# Designing a nanobody against a thioesterase domain-containing protein

The binder covers a surface of strands, neighbouring helices and the C-terminal tail on the thioesterase domain-containing protein of Halioxenophilus aromaticivorans. This surface offers hydrophobic side chains, charged groups and backbone available for hydrogen bonding.

Target sequence: MVVGVVEDWFSEALNWSFQEMHLEHKLGVPTVSIECQFQSACRIGDTIDFSLTLAHLGNSSCTVHIVAQCQDRPVFDTKNILVLTELSAEALVSRPFPESYREKMKPYLEG

Starting nanobody (VHH) sequence: QVKLQESGGGLVQPGESLTLSCAVSVRISGITRRGWYRQAPGKQREMVASITGRDILEYLDSVKGRFTVSRDNTKNTVKLQMNSLKPEDTAIYYCNALAMKLYGEEDYWGQGTQVTVSS

Structure prediction before any mutation:
């Protein structure tokens, strides 16, 4: 669920699908750290509301903060650290976010 | 439960100062912008000041240099320092928070606090 939310955000909000990133740019965004708190369960038929913000935006990394709630009751809270990485056979190397995508990410900085 | 709660309004003389404060509920997830709007009698609600998660500030032209917006995320508050108040600043002032939800933006509003500057 959370991985799908992050993938959808890249595609929809940044206009940067994982397929395009991998195949055309030779880049990926592996998750290097996850913090997650499961706070309660939803009942069958409940609508889950998601917020997605950036807790941090670095040169080559970001922390995606996803909170799920059912009618303001907290369900889970996650922080995923992603690193933009060059896909190569020999080594994993971080790369700065391209400026055009960085500009689309900035409005999501929480605060 | 109240999500945003303003305080600090009142009646003042021209040239005096007020500080508005807004307690922002921890139950609002995803906030990327906080600010203050006002509505004077017979007028439309207008943005007065805002601050983003990048600390980008915006102000209504008529309050620039007199008003200062700030936030304190450890206390989960947003404040509006209003200096050199004029009768034209008389309005109900509303705290606002913008949250980024997965499928859209959501605005949250306080109940408002009256600021009256005597003429």
């Amino acid at each position: 669920m959370v991985v799908g939310v992050v993938e959808d955000w890249f595609s929809e909000a940044l206009n940067w699908s994982f397929q395009e990133m991998h195949l055309e740019h030779k880049l990926g965004v592996p998750t290097v750290s996850i913090e997650c708190q499961f706070q309660s369960a939803c009942r069958i038929g409940d609508t889950i509301d998601f917020s997605l913000t950036l807790a941090h935006l670095g040169n080559s990394s970001c922390t995606v903060h996803i909170v799920a709630q059912c009618q303001d009751r907290p369900v889970f809270d996650t922080k995923n650290i992603l690193v933009l990485t060059e896909l190569s056979a020999e080594a994993l190397v971080s790369r700065p976010f391209p400026e055009s995508y960085r500009e689309k990410m900035k409005p999501y900085l929480e605060g | 439960q109240v999500k945003l709660q303003e305080s600090g309004g009142g009646l003042v003389q021209p040239g005096e100062s007020l500080t508005l404060s807004c307690a922002v509920s921890v139950r609002i997830s995803g906030i990327t912008r906080r600010g203050w709007y006002r509505q004077a009698p017979g007028k439309q609600r207008e943005m007065v000041a805002s601050i983003t998660g990048r600390d980008i500030l915006e102000y209504l032209d008529s309050v620039k240099g007199r008003f200062t917006v700030s936030r304190d995320n450890t206390k989960n508050t947003v404040k509006l320092q209003m200096n050199s108040l004029k009768p034209e600043d008389t309005a109900i002032y509303y705290c606002n928070a913008l949250a980024m939800k997965l499928y859209g933006e959501e605005d949250y509003w306080g109940q408002g606090t009256q600021v009256t500057v005597s003429s």

Numbering is sequential along each chain and follows no antibody scheme. Every structure and outcome here is a computed prediction, with no measured affinity behind it.

At the start, the binder's CDR1 loop reaches from target Q69 to G111, CDR2 lies against target K106 and L109, and CDR3 pairs with the backbone of target F50 and L52. Each step makes one or more substitutions in the incumbent, the best design so far, and is compared with it.

Step 1. Problem: Binder S29, in CDR1, hydrogen-bonds to target S51 and Q69 and rests against V67. What does S29Y do? Solution: The variant ranks better and becomes the incumbent. Y29 gives up those hydrogen bonds and lies across target V67, Q69 and P74. Covering this partly hydrophobic strand surface is probably worth more than the polar contacts of serine.

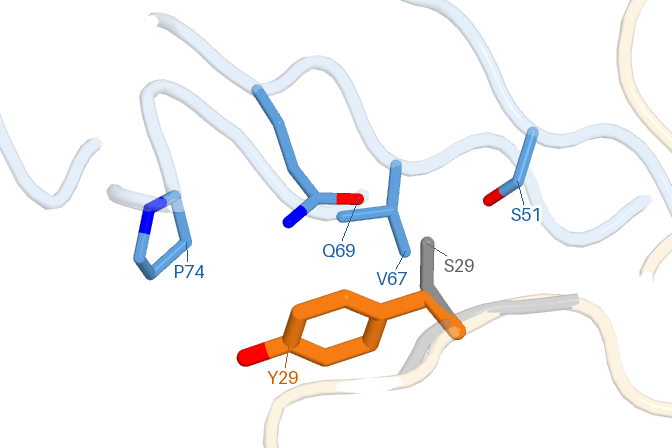
S29Y beside target S51, V67, Q69 and P74, with the old side chain gray, the new one orange and target residues blue. Here and below, any dashes link polar atoms that lie close in one sampled model; the description keeps to bonds found in a majority of the models.

Step 2. Problem: The backbone of binder I31, in CDR1, hydrogen-bonds to that of target G111. How does the shorter side chain of I31V fare? Solution: It is predicted to be tolerated, and the incumbent stays. V31 keeps the bond, and binder T32 gains contact with target T53. A backbone interaction plausibly has little need of the extra carbon.

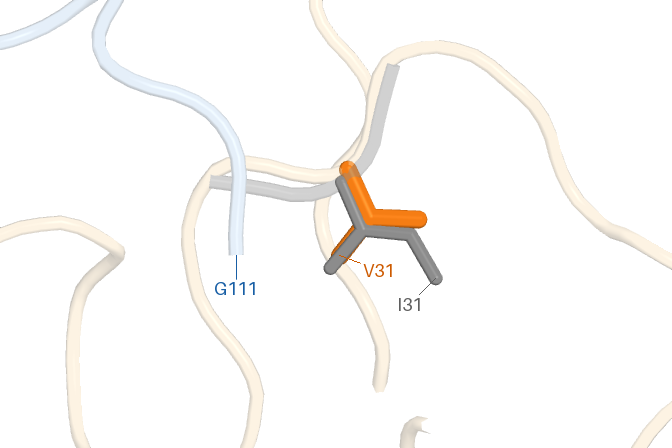
I31V next to target G111.

Step 3. Problem: Binder M100, in CDR3, touches target Y108 and pairs with the backbone of L52. What follows from M100I? Solution: Predicted affinity decreases sharply. I100 still meets Y108, but the backbone bond disappears, as does the salt bridge from binder K101 to target D49. Isoleucine branches close to the main chain, which may push this stretch of CDR3 out of position.

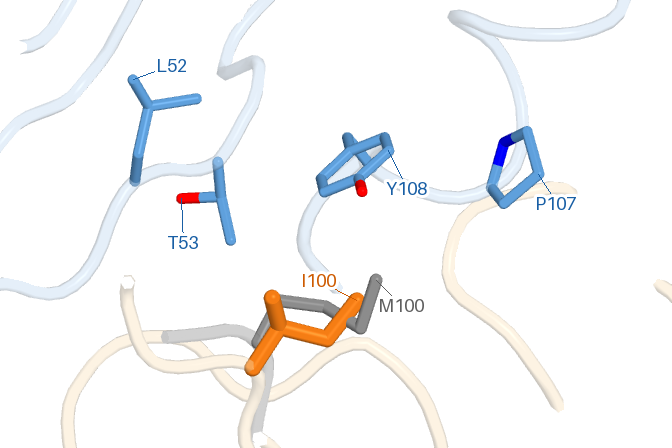
M100I among target L52, T53, P107 and Y108.

Step 4. Problem: In CDR1, binder G30 grazes target S51 and T53, while binder R33 just reaches target G111. What happens with G30D/R33N? Solution: The pair ranks far worse. No reliable pose emerges, so contacts cannot explain the result. Aspartate might not fit where glycine sat, but neither substitution can be blamed individually.

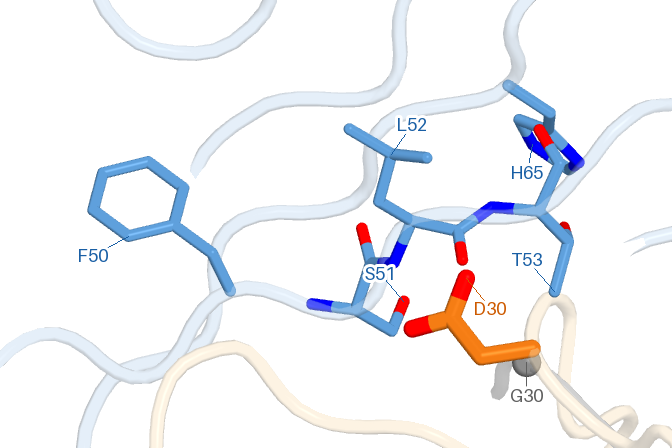
G30D overlaid on the earlier pose, near target S51, T53 and H65.

Step 5. Problem: Binder Y103, in CDR3, hydrogen-bonds to target D8. Where does Y103N rank? Solution: It comes out about level, leaving the incumbent in place. N103 only brushes target D49, while binder K101 gains a hydrogen bond to target Q69 and binder L102 meets target L52. Either the bond to D8 contributes little or these gains offset its loss.

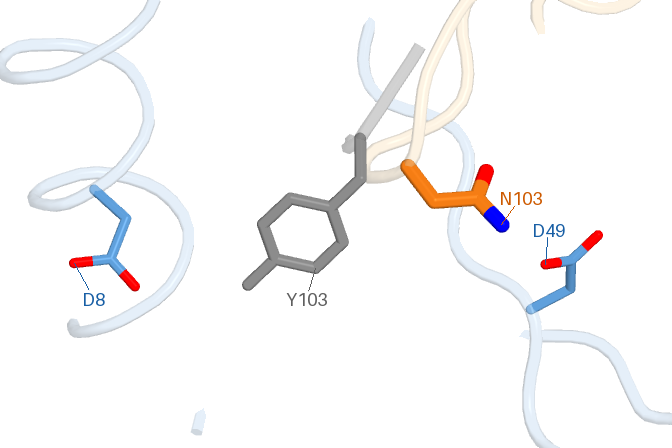
Y103N with target D8 and D49.

Step 6. Problem: Binder Y29 covers target V67, Q69 and P74. What is the effect of Y29P, with its small, rigid ring? Solution: Predicted affinity is essentially unchanged, and tyrosine is retained. P29 sits against target S51, V67 and Q69. This suggests that the patch accepts nonpolar packing without requiring an aromatic ring or contact with P74.

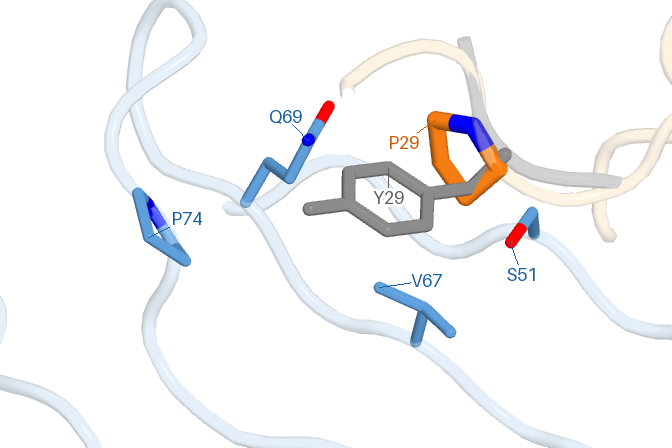
Y29P against target S51, V67, Q69 and P74.

Step 7. Problem: With binder Y29 still on target V67, Q69 and P74, how does the branched side chain of Y29I compare? Solution: It is predicted to be tolerated, without displacing the incumbent. I29 contacts target D49, F50, S51, V67 and Q69, and binder M100 picks up target P107. Several shapes seem to serve equally here, and touching more residues need not improve a design.

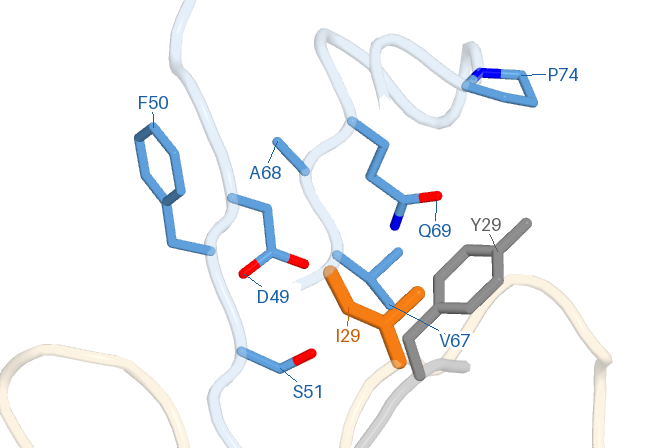
Y29I amid target D49, F50, S51, V67, Q69 and P74.

Step 8. Problem: Binder G53, in CDR2, makes glancing contact with target L109, E110 and G111. What comes of adding a small side chain through G53S? Solution: The variant ranks far worse. S53 hydrogen-bonds to the L109 backbone and touches E110, but binder I31 and R71 both lose contact with target G111. Even serine may take up enough room to displace the tail.

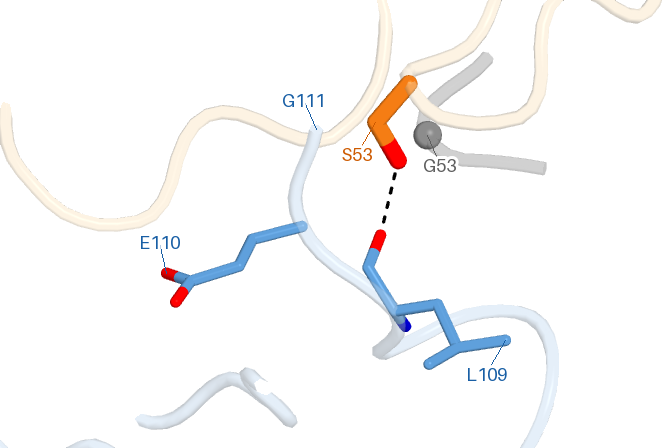
G53S alongside target L109, E110 and G111.

Step 9. Problem: Binder K101, in CDR3, forms a salt bridge with target D49 and leans on S51. How does the charge reversal K101E turn out? Solution: It is predicted to be severely damaging, and the binder cannot be placed with confidence. A likely cause is that glutamate would face the negative D49, turning attraction into repulsion.

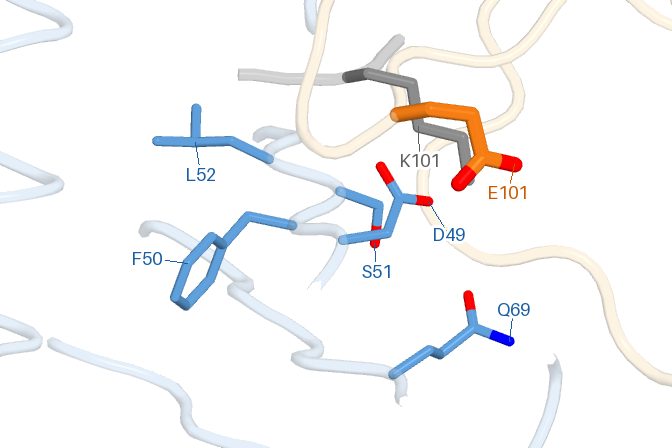
K101E superimposed on the earlier pose, with target D49, S51 and Q69.

Step 10. Problem: Binder M100 meets target L52 and Y108, and binder K101 meets target D49 and S51. What does M100W/K101R bring? Solution: Predicted affinity increases, and the pair joins S29Y in the incumbent. W100 nestles among target V5, W9, L52 and Y108 without the former backbone bond, while R101 touches D49 and S51 without the salt bridge. The pose shifts: binder I31 and R71 leave target G111, and CDR2 gains contacts with target K106, P107 and E110. Filling a hydrophobic site with tryptophan plausibly helps, although the substitutions cannot be credited separately.

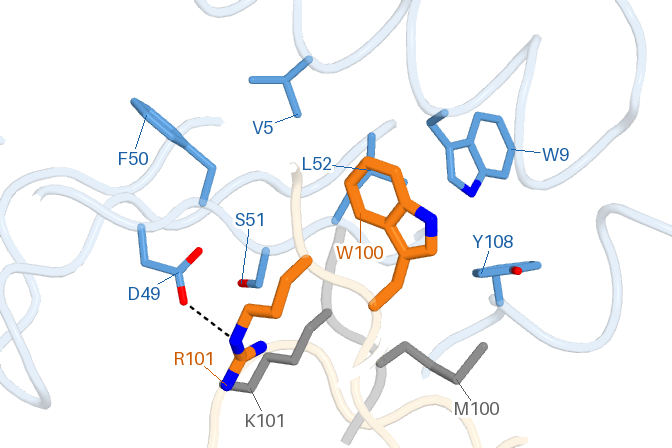
M100W/K101R with target V5, W9, D49, S51, L52 and Y108.

Step 11. Problem: Binder R54, in CDR2, lies against target L109 and hydrogen-bonds to the E110 backbone. How does the nonpolar R54L perform? Solution: It ranks far worse. L54 touches target K106 and L109, but the hydrogen bond is gone. Binder I56 also leaves target K106 and P107, and binder L102 leaves target V5, though binder R71 regains target G111. Arginine's long, polar side chain may help hold the pose against the tail.

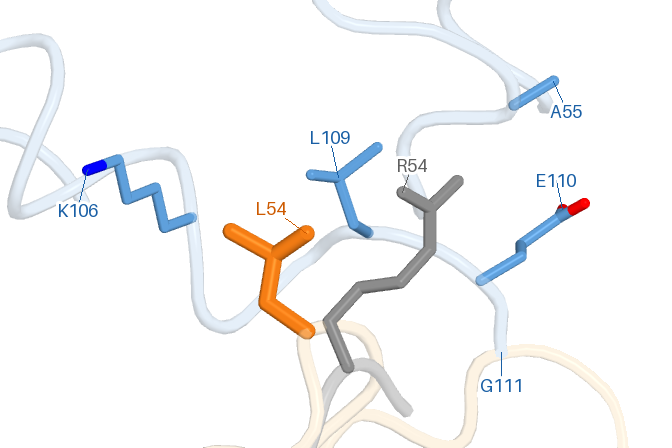
R54L near target K106, L109, E110 and G111.

Step 12. Problem: Binder I56, in CDR2, touches target K106 and P107. Binder L102, in CDR3, contacts target V5, D8 and F50 and pairs with the F50 backbone. What results from I56V/L102F? Solution: Predicted affinity decreases steeply. V56 has no lasting contact with the target, whereas F102 keeps leucine's partners. Lost CDR2 packing could be responsible, but so could a poor fit of the larger ring.

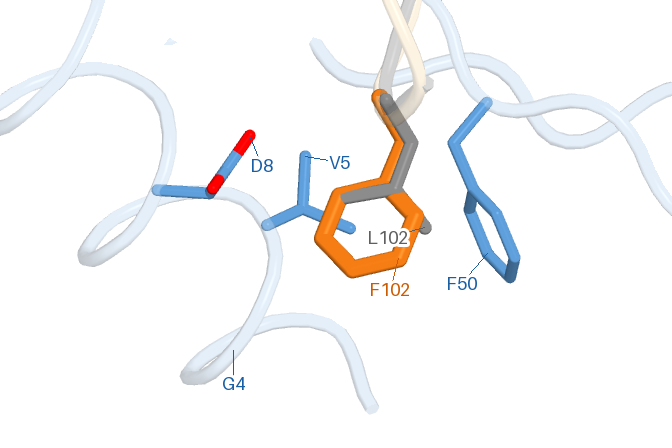
L102F beside target G4, V5, D8 and F50.

Step 13. Problem: What happens when L102G removes the binder side chain lying on target V5, D8 and F50? Solution: The substitution is predicted to be strongly damaging. G102 keeps the backbone bond to F50 but loses the packing. Binder W100 trades target V5 for E12, A13 and a backbone bond to L52. Backbone pairing alone appears insufficient, and glycine may also loosen the loop.

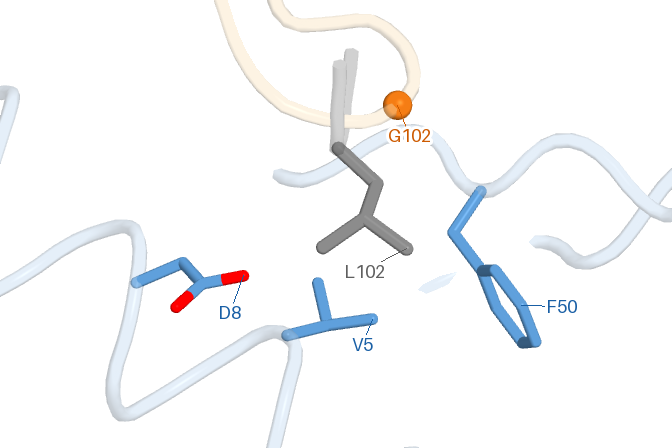
L102G with target V5, D8 and F50.

Step 14. Problem: Binder T52, in CDR2, rests on target P107. What does the more hydrophobic T52I do? Solution: It is predicted to be advantageous and enters the incumbent. I52 stays on P107, while binder G53 and R54 gain backbone hydrogen bonds to target P107 and L109, respectively. Binder I56 loses its packing, and binder K3 its salt bridge to target D72. Isoleucine probably suits the nonpolar proline ring and seats CDR2 for backbone pairing.

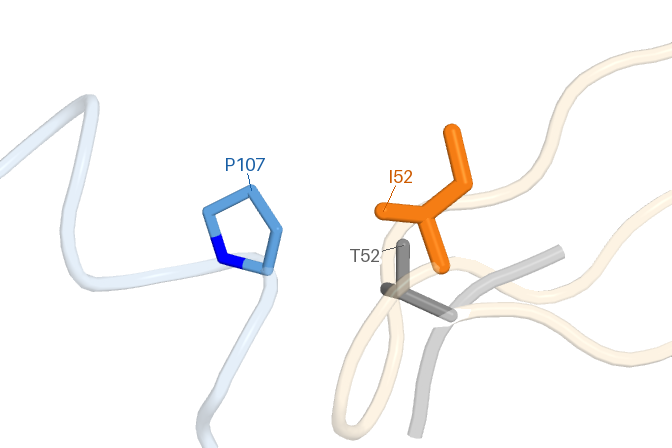
T52I next to target P107.

Step 15. Problem: Binder G53 now pairs with the backbone of target P107. How does G53F fare? Solution: It ranks far worse and yields no dependable pose. Crowding by the ring, or loss of a backbone shape that glycine adopts easily, would fit both this result and that of G53S.

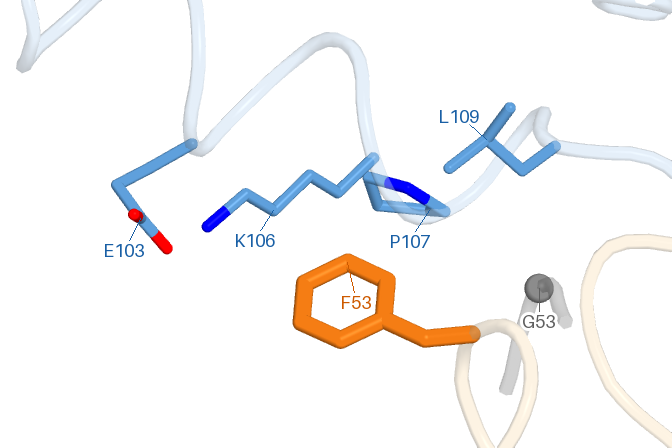
G53F placed on the earlier pose, near target E103, K106, P107 and L109.

Step 16. Problem: Binder Y29 covers target V67, Q69 and P74, and binder G30 skims target S51 and T53. What if Y29L/G30Y moves the tyrosine along by one position? Solution: Predicted affinity decreases greatly. Y30 meets S51, but L29 leaves the patch and scarcely reaches target T53 and E110. Binder L102 and Y103 lose their backbone hydrogen bonds to target D49. Since proline and isoleucine are tolerated at 29, bulk at 30 is the likelier cause, though it is not tested alone.

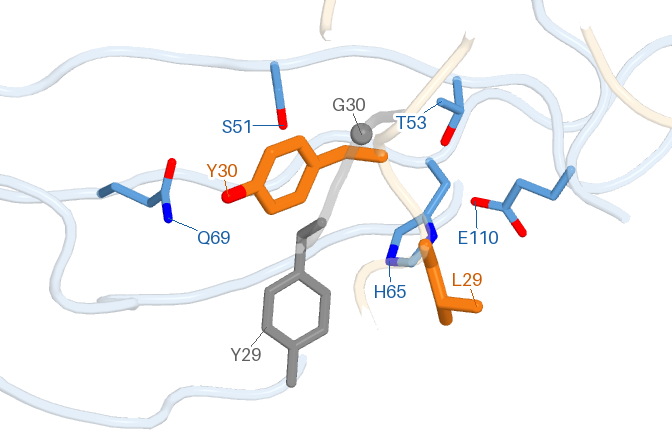
Y29L/G30Y, with the old binder overlaid on the new pose, near target S51, T53, Q69 and E110.

Step 17. Problem: Binder I31 lightly touches target T53, and binder G53 bonds to the backbone of target P107. Where does I31L/G53R stand? Solution: It ranks far worse. L31 remains marginal, while R53 contacts target P107, L109 and E110 and hydrogen-bonds to the L109 backbone. Binder R54 loses its own backbone bond to L109. The other results at 53 point toward glycine's replacement, without excluding a part for I31L.

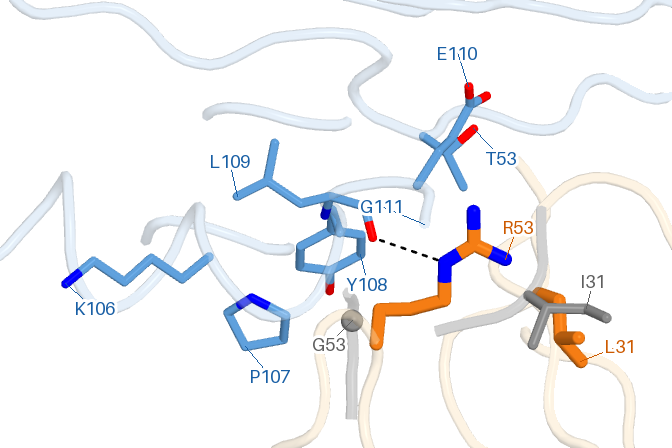
I31L/G53R with target T53, P107, L109, E110 and G111.

Step 18. Problem: Binder W100 sits among target V5, W9, S51, L52 and Y108. What follows when W100R supplies a different large side chain? Solution: A large decrease in affinity is predicted. R100 makes only faint contact with target F50, S51, L52 and Y108, and binder R101, L102 and Y103 all lose interactions. Contacts regained by binder K3 and I56 do not compensate. This mostly hydrophobic site seems poorly suited to a charge.

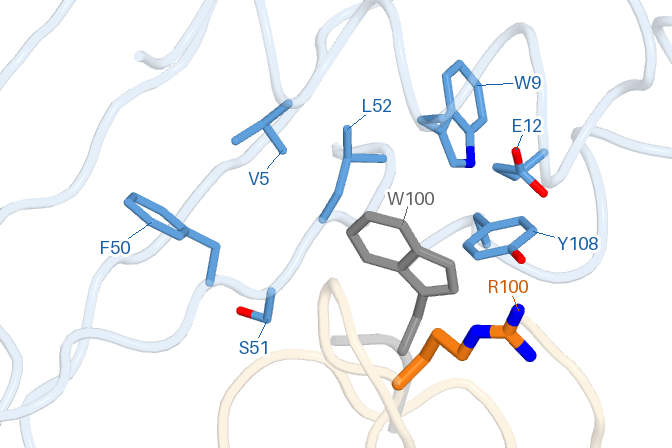
W100R among target V5, W9, F50, S51, L52 and Y108.

Step 19. Problem: Binder T32, in CDR1, rests against target Y108. What does T32E do? Solution: It is predicted to be highly damaging. With no trustworthy pose, the reason remains uncertain, but a longer, charged side chain may be hard to accommodate beside target P107 and Y108.

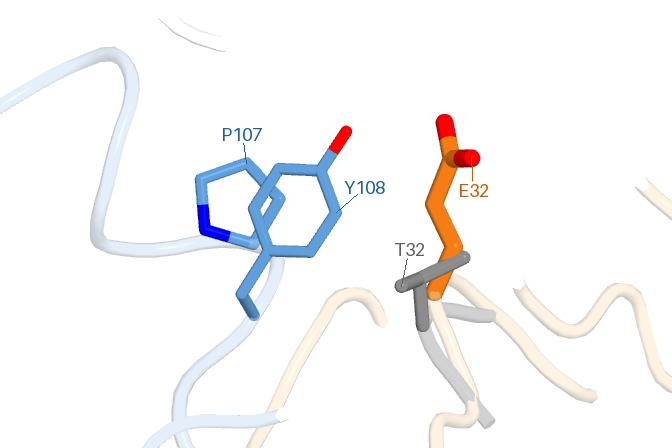
T32E overlaid on the earlier pose, beside target P107 and Y108.

The best design overall is the incumbent from step 14, carrying S29Y/T52I/M100W/K101R. It ranks far better than the starting nanobody, and its interface is predicted with confidence.

Final sequence: QVKLQESGGGLVQPGESLTLSCAVSVRIYGITRRGWYRQAPGKQREMVASIIGRDILEYLDSVKGRFTVSRDNTKNTVKLQMNSLKPEDTAIYYCNALAWRLYGEEDYWGQGTQVTVSS

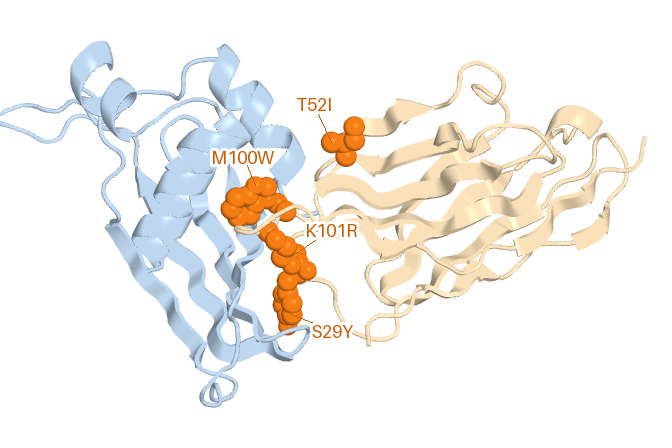
The final complex, with the target pale blue, the binder pale orange and side chains that differ from the start as orange spheres.

What does this target want from a binder? The predictions favor a CDR3 that combines hydrophobic packing with backbone pairing. Binder position 100 does best with tryptophan among target V5, W9, L52 and Y108, accompanied by arginine at 101 to keep a positive charge near target D49. Binder L102 supplies both a nonpolar side chain and a backbone bond to target F50.

In CDR2, the favored arrangement is hydrophobic I52 on target P107, glycine at 53, and R54 along the target's tail. In CDR1, tyrosine, proline or isoleucine at 29 covers target V67 and Q69, while the small, neutral T32 meets target Y108. Valine at binder position 31 and asparagine at 103 are tolerated in the earlier design in which they are tried.

The predictions disfavor replacing binder G53, putting isoleucine or arginine at 100, placing glutamate at 32 or 101, using leucine at 54, and removing the side chain at 102. Keeping binder G30, R33 and I56 is also prudent, although that evidence comes only from paired substitutions.